# Mutating an antibody Fv against an acyl carrier protein

The target was an acyl carrier protein from Bacteroidota: MEKQELIAKINEVLAEEFEVEIEDITPEANIKSTLMLDSLSLVDMVALIESEFGVKIKGTEVSSILTFEALYDFIYERLA

The starting Fv, numbered sequentially along each chain, was: VH: QVQLQETGGGLVQPGGSMKISCVTSGFTSSIYLFSWVRQSPGKGLEWVAEIVYLEGFETTYYAPSVKGRFTVSRDDSQNMVYLQMNNLRAEDTGIYYCAQVLPLRRAMPYWGQGTTVTVSS VL: DIVLTQTPLTLPVSPGQRATISCRASQSLRSRRSNFLNWYQQKPGQPPKLLVHAATNLASGVPARFSGSGSGTDFTLTIHPVEPEDFATYYCQQHAQSPLTFGGGTKLEIK

Co-folded model of the target and the binder:
């Protein structure tokens, strides 16, 4: 899967699940504030990524994934 | 092939303590959400506690009726979930189920068979 | 706490008929487009079995004769046609607010 295609899919999945405008999901934007995540909904995001893309995110890793660009890179690097 | 099995129930006096266990197997997710749910003839189903775990992150939640008296935990093998119950009351009597909780939907598709806790003098 | 009130408490029906079970929430269970309500079936001596999640979505392996509907505070589980194996107790459960709460149950009985 091409990286731009992956990015589009990630944004679509996140916008639908967390009910935000897809235009608000930009590479530089902060994930937690943009998706309005708390501790429990952060776990929901990790579960969604595993379900949709087969990529597991550990608790020790999620704290360093602050922006959507970091999330895109994390997922892309771990796709076959 | 997700499997859950509760053990450790029995008779206990009011004010006493008891620890019940749930053996878990068949999970392939990096995220483990388990709830304890109890059931009594007079009160039906009541959610008691939940543990949320992924590597490097763990948090717990409690129903108001048990907060401060009950503690949910897991062991390092990640095959066991526990419920430590202190200062037990007659209204804590029931069948205690452990159930796997889906993170996004908070639905419980997998349940153990339950273990009976009886609080009686 | 969100209180879930189920009606009726007992519902006598004959096989082949339609059964309609109501769950009413003390507060809205809707967040934007999602309704945070699940339905379970329980037979004597068994744990509950998930039937419906998000008010309308059948769980894997649940027959099409089961359906969930409703939004906000008023939800319905419908069984049509009722089969002999459907005689059981049915519970609704909300996850819109902690603590998670269950309805009091509706016992579907043979008429």
């Amino acid at each position: 899967m091409e990286k731009q295609e992956l990015i589009a899919k990630i944004n679509e999945v996140l916008a639908e699940e967390f009910e935000v405008e897809i235009e608000d999901i930009t590479p530089e934007a902060n994930i937690k504030s943009t998706l309005m995540l708390d501790s429990l909904s952060l776990v929901d995001m990790v579960a969604l990524i595993e379900s949709e893309f087969g990529v597991k995110i550990k608790g020790t890793e999620v704290s360093s994934i602050l922006t959507f660009e970091a999330l895109y890179d994390f997922i892309y690097e771990r796709l076959a | 092939q997700v499997q859950l099995q509760e053990t450790g129930g029995g008779l206990v006096q009011p004010g006493g303590s008891m620890k019940i266990s749930c053996v878990t197997s068949g999970f392939t997710s990096s995220i483990y959400l388990f709830s304890w749910v109890r059931q009594s003839p007079g009160k039906g189903l009541e959610w008691v506690a939940e543990i949320v775990y992924l590597e490097g992150f763990e948090t717990t939640y409690y129903a108001p009726s048990v907060k401060g008296r009950f503690t949910v935990s897991r062991d390092d093998s990640q095959n066991m979930v526990y419920l430590q119950m202190n200062n037990l009351r007659a209204e804590d009597t029931g069948i205690y189920y452990c159930a796997q909780v889906l993170p996004l939907r908070r639905a419980m598709p997998y349940w153990g068979q339950g273990t009976t806790v009886t609080v009686s003098s | 706490d969100i209180v879930l009130t189920q009606t009726p408490l007992t519902l006598p029906v004959s096989p082949g008929q339609r059964a309609t079970i109501s769950c009413r929430a003390s507060q809205s269970l809707r967040s934007r487009r999602s309704n945070f309500l699940n339905w379970y079936q329980q037979k004597p001596g068994q744990p509950p079995k998930l039937l419906v999640h998000a008010a309308t979505n059948l769980a894997s392996g649940v027959p099409a004769r089961f359906s969930g509907s409703g939004s906000g505070t008023d939800f319905t589980l419908t069984i049509h046609p009722v089969e002999p194996e459907d005689f059981a107790t049915y519970y609704c459960q909300q996850h819109a607010q902690s603590p998670l709460t269950f309805g009091g149950g509706t016992k579907l009985e043979i008429k």

All structures and binding outcomes were computed, and none was tested experimentally.

Round 1. The variant carrying heavy Y to Q at position 32 and R to Y at 106 was predicted to bind more favorably than the starting design, and became the template. Y106 still packed against target L40 but replaced a salt bridge to target D44 with a hydrogen bond, so a positive charge appeared dispensable there. Position 32 made no steady contact, although its contribution could not be separated.

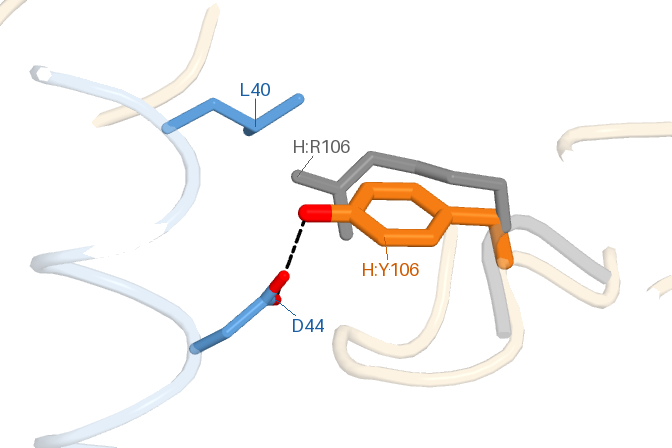
Heavy R to Y at 106 beside target L40 and D44, with the old side chain gray, the new orange and the target blue. Throughout, dashed lines are the polar contacts of just the one model drawn; the text goes by what most predictions agree on, which may be fewer bonds.

Round 2. Heavy T to V at position 28, I to L at 31, V to F at 52 and P to L at 103 left the predicted hold far looser than the template's. No reliable binding arrangement emerged. The last three positions had rested on target L40, V43, V46 and A47, where reshaped or larger side chains may not have fitted.

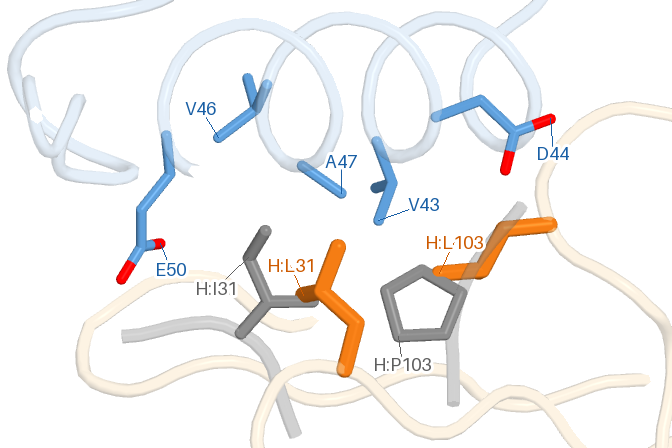
Heavy I to L at 31 and P to L at 103 near target V43, V46 and A47.

Round 3. After heavy T to E at position 28, I to V at 31 and E to W at 55, with light S to N at 31, predicted affinity was lower. Heavy V31 added contact with target V43. Heavy W55 lay against target K58 but lost the backbone hydrogen bond to target T60, and light R32 lost its salt bridge to target E17. The template was retained.

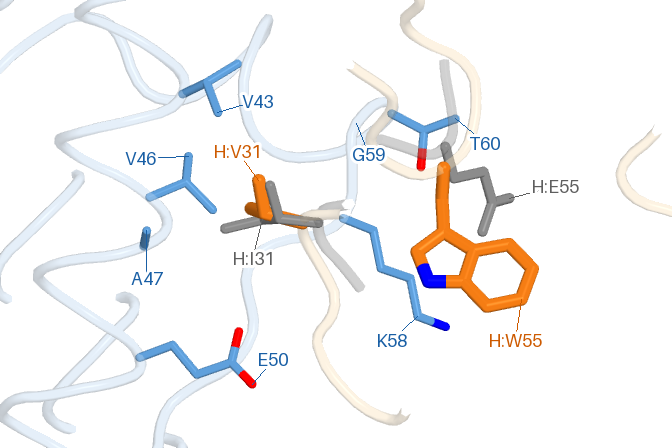
Heavy I to V at 31 and E to W at 55 near target V43, K58 and T60.

Round 4. Heavy G to R at position 56 was judged about neutral for predicted binding and was not kept. Arginine packed against target T60, which glycine had only grazed, but the added contact brought no evident benefit.

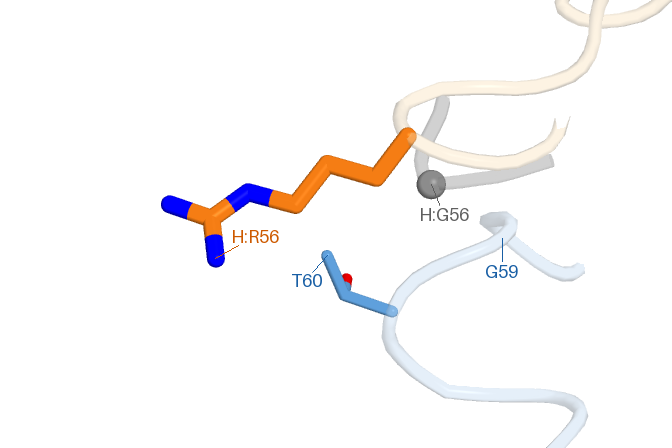
Heavy G to R at 56 beside target G59 and T60.

Round 5. Heavy P to G at position 103 was expected to make binding far weaker, and was discarded. Proline had packed against target A47, whereas the mutant could not be placed dependably. Glycine removed both a nonpolar surface and a backbone restraint, which plausibly loosened CDR-H3.

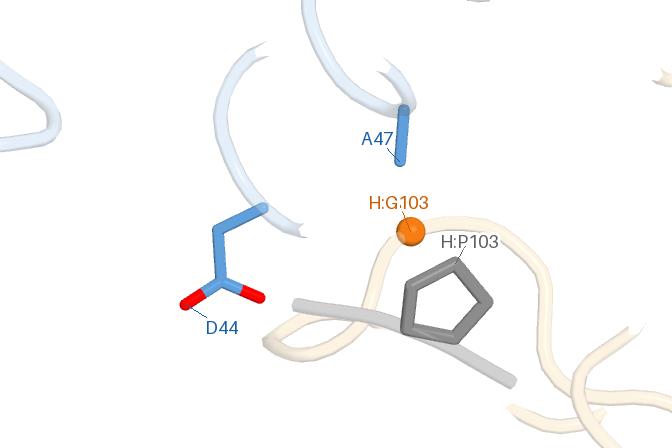
Heavy P to G at 103 near target D44 and A47.

Round 6. The variant with heavy F to L at position 57 was predicted to bind more favorably and became the template. Leucine gave up the ring's packing on target S39 and V43 and merely brushed target G59. Light R30 gained a salt bridge to target E19 while light R32 stopped packing there. These contacts did not clearly explain the gain.

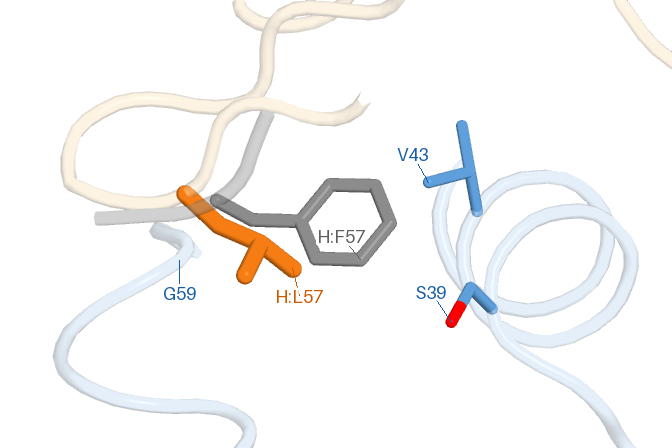
Heavy F to L at 57 near target S39, V43 and G59.

Round 7. Heavy L to I at position 54 with E to Q at 55 loosened the modelled hold greatly, so the template stood. In this CDR-H2 pair, I54 kept contact with target G59 but lost V46 and K58, and Q55 lost the backbone hydrogen bonds to target G59 and T60. Branching nearer the backbone at 54 may have displaced the loop, though neither mutation was tested alone.

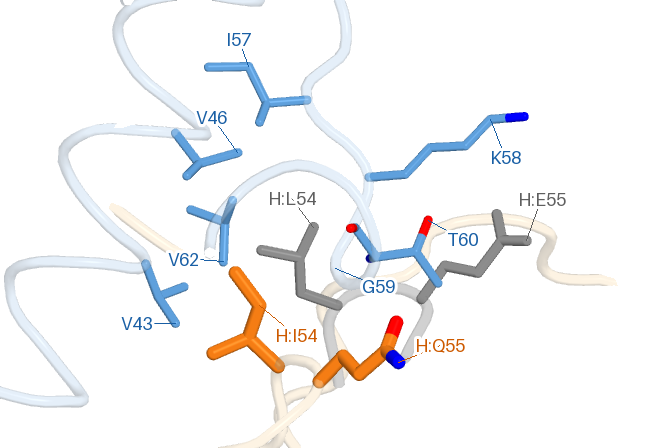
Heavy L to I at 54 and E to Q at 55 near target V46, K58, G59 and T60.

Round 8. After light R to Y at position 30, predicted affinity was higher, and the mutation was carried forward. The salt bridge to target E19 disappeared with no steady replacement, while heavy L104 gained packing on target A47. The benefit may therefore have been indirect.

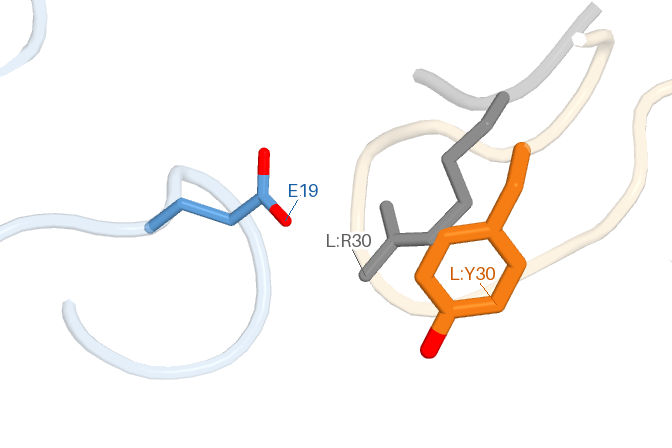
Light R to Y at 30 near target E19.

Round 9. Heavy I to V at position 31 with light L to A at 100 was computed to stabilize binding, giving a new template. The smaller valine touched target V43 as well as V46 and A47, and heavy S30 gained a backbone hydrogen bond to target E50. Both had also occurred in round 3, suggesting that valine seated CDR-H1 more snugly. Light 100 made no steady contact, but an indirect role remained possible.

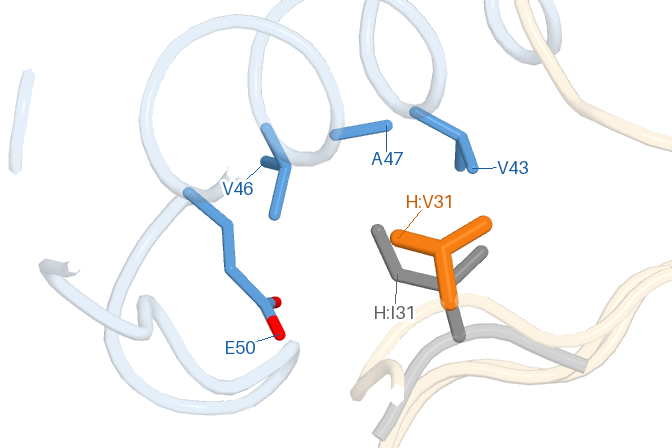
Heavy I to V at 31 beside target V43, V46, A47 and E50.

Round 10. Heavy S to G at position 29 with Y to E at 106 was expected to weaken binding and was dropped. Position 29 only skimmed target E50 in either form. E106 still touched target L40, but placed a negative charge near target D44 where tyrosine had formed a hydrogen bond, making repulsion the likely cause.

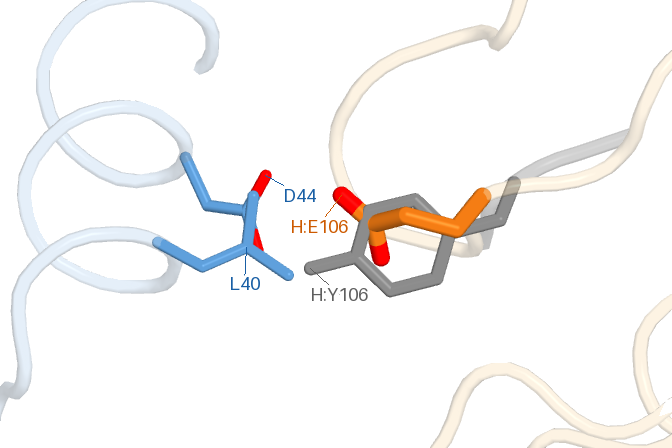
Heavy Y to E at 106 beside target L40 and D44.

Round 11. The variant combining heavy L to I at position 54 with light Y to H at 30, S to R at 31 and R to S at 32 was predicted to bind far less favorably and was rejected. This time heavy I54 kept leucine's contacts. Light R32 had formed salt bridges to target E17 and D44 and packed on target F18. Short, uncharged serine lost these, a plausible source of the decline.

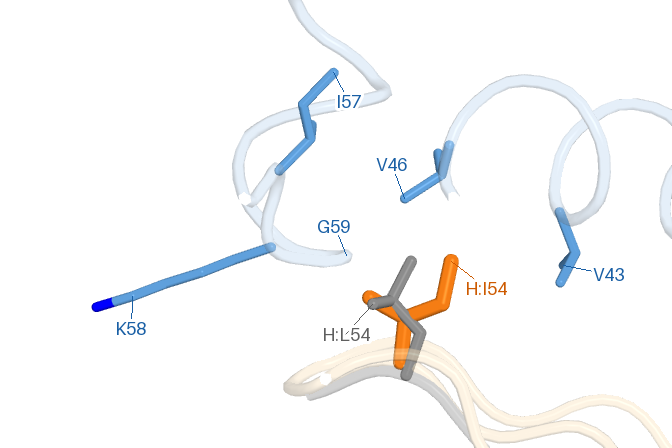
Heavy L to I at 54 near target V43, V46, K58 and G59.

Round 12. Heavy S to R at position 29 with light R to N at 33 left the predicted hold about as it was, and the template stayed. Heavy 29 remained marginal. Light N33 kept the backbone hydrogen bond to target E19 and added a bond to the backbone of target E16, so arginine's charge seemed unnecessary.

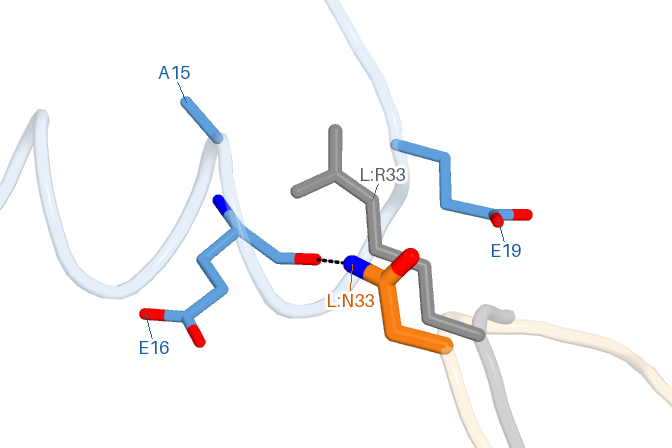
Light R to N at 33 beside target E16 and E19.

Round 13. After heavy P to Y at position 103, predicted affinity was lower, and proline was retained. Tyrosine still packed on target A47, but neighboring heavy L104 lost target L48. Together with the glycine result, this suggested that proline helped to position the loop.

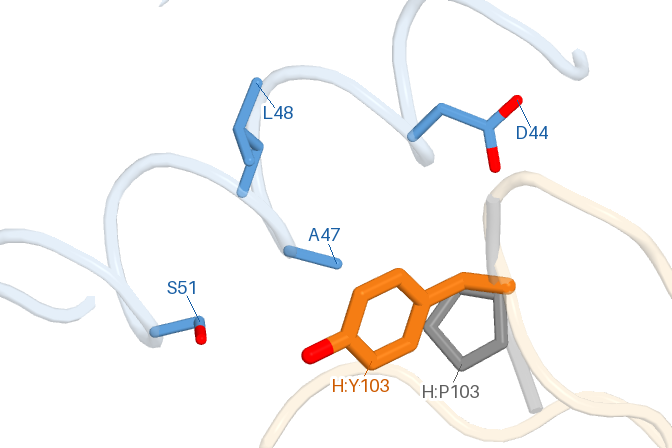
Heavy P to Y at 103 near target A47 and L48.

Round 14. Light N to S at position 35 proved roughly neutral for predicted binding and was not adopted. Neither residue contacted the target steadily, and added packing of light R32 on target E17 made little difference.

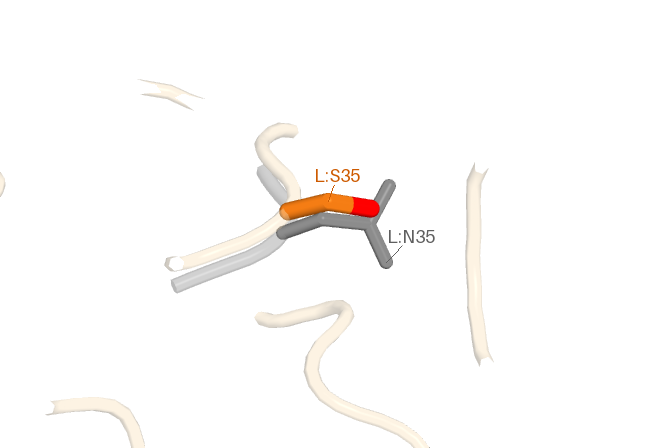
Light N to S at 35, with no target residue close enough to draw.

Round 15. Heavy L to M at position 54, E to A at 55 and R to H at 105, with light R to K at 32, were expected to weaken binding severely and were discarded. Heavy 54 and 55 both lost packing on target K58, although A55 still bonded through its backbone. Heavy H105 and light K32 each lost a salt bridge to target E17, with lysine keeping only the one to target D44. Any of these losses could have contributed.

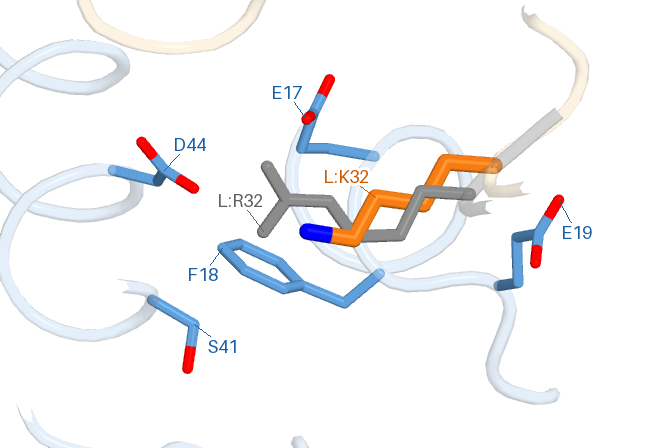
Light R to K at 32 near target E17, F18, E19 and D44.

Round 16. The variant carrying heavy L to I at position 33, F to V at 34 and A to Y at 107, with light A to V at 96, was predicted to bind more favorably and became the template. None of these positions touched the target steadily before or after. Heavy L104 regained packing on target A47, lost in round 9, and light R32 gained packing on target E17 and D44. The mutations may have adjusted the loops from behind.

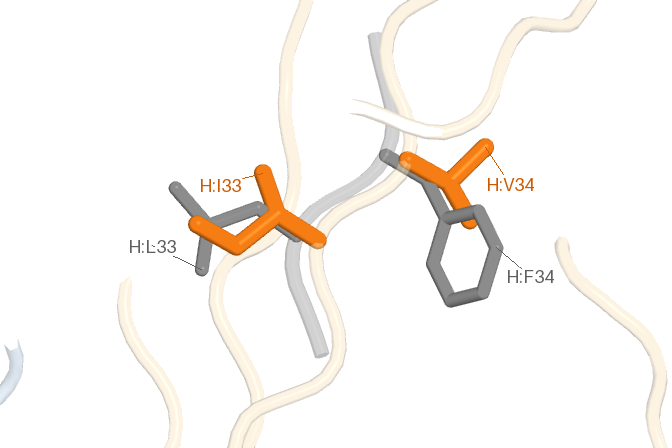
Heavy L to I at 33 and F to V at 34, with no target residue close enough to draw.

Round 17. Heavy L to A at position 104 with light S to P at 31 left the modelled hold far looser, and neither was kept. Alanine preserved the backbone hydrogen bond to target D44 but lost leucine's packing on target D44, A47 and L48. Light R32 also lost contacts with target E17, F18 and E19, perhaps because the adjacent proline constrained its loop.

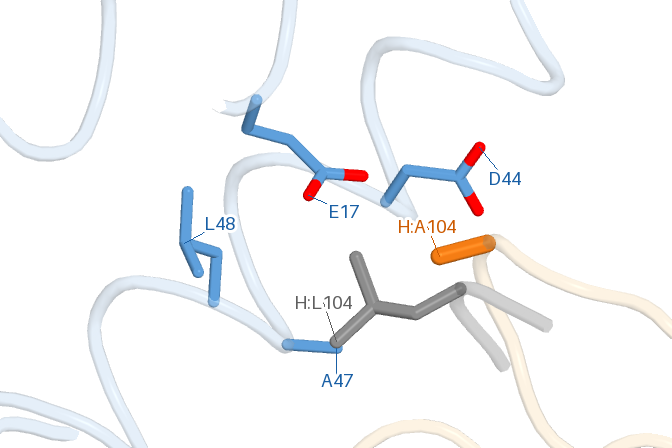
Heavy L to A at 104 near target D44, A47 and L48.

The best design was the round 16 template, which combined rounds 1, 6, 8, 9 and 16 and was predicted to bind far better than the start, with a confidently modelled interface: VH: QVQLQETGGGLVQPGGSMKISCVTSGFTSSVQIVSWVRQSPGKGLEWVAEIVYLEGLETTYYAPSVKGRFTVSRDDSQNMVYLQMNNLRAEDTGIYYCAQVLPLRYYMPYWGQGTTVTVSS VL: DIVLTQTPLTLPVSPGQRATISCRASQSLYSRRSNFLNWYQQKPGQPPKLLVHAATNLASGVPARFSGSGSGTDFTLTIHPVEPEDFATYYCQQHVQSPATFGGGTKLEIK

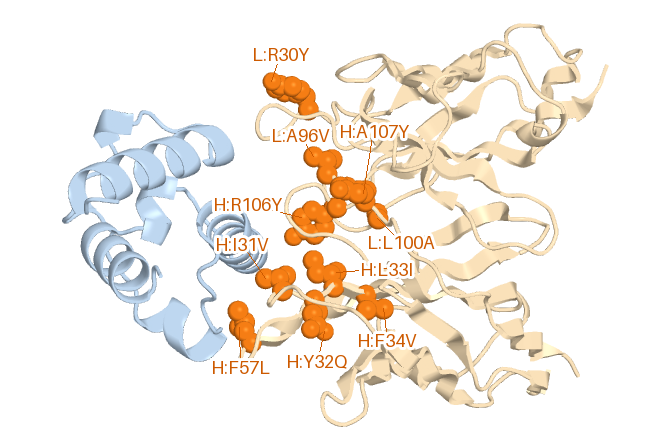
The final complex, with the target pale blue, the binder pale orange and side chains differing from the start as orange spheres.

Overall, the predictions favored compact nonpolar side chains at heavy V31, V52, P103 and L104, covering target L40, V43, V46, A47 and L48. Heavy L54 and E55 met target K58 and G59 through packing and a backbone hydrogen bond, and heavy S30 supplied hydrogen bonds to target E50. The acidic target residues E17 and D44 appeared best served by arginines at light 32 and heavy 105 and a hydrogen-bonding tyrosine at heavy 106, whereas light 30 and 33 did not seem to need a charge.

The predictions disfavored replacing heavy P103. They also argued against an acid facing target D44, shortening heavy L104, and replacing heavy L54 or light R32, although those mutations were tried only in combination with others.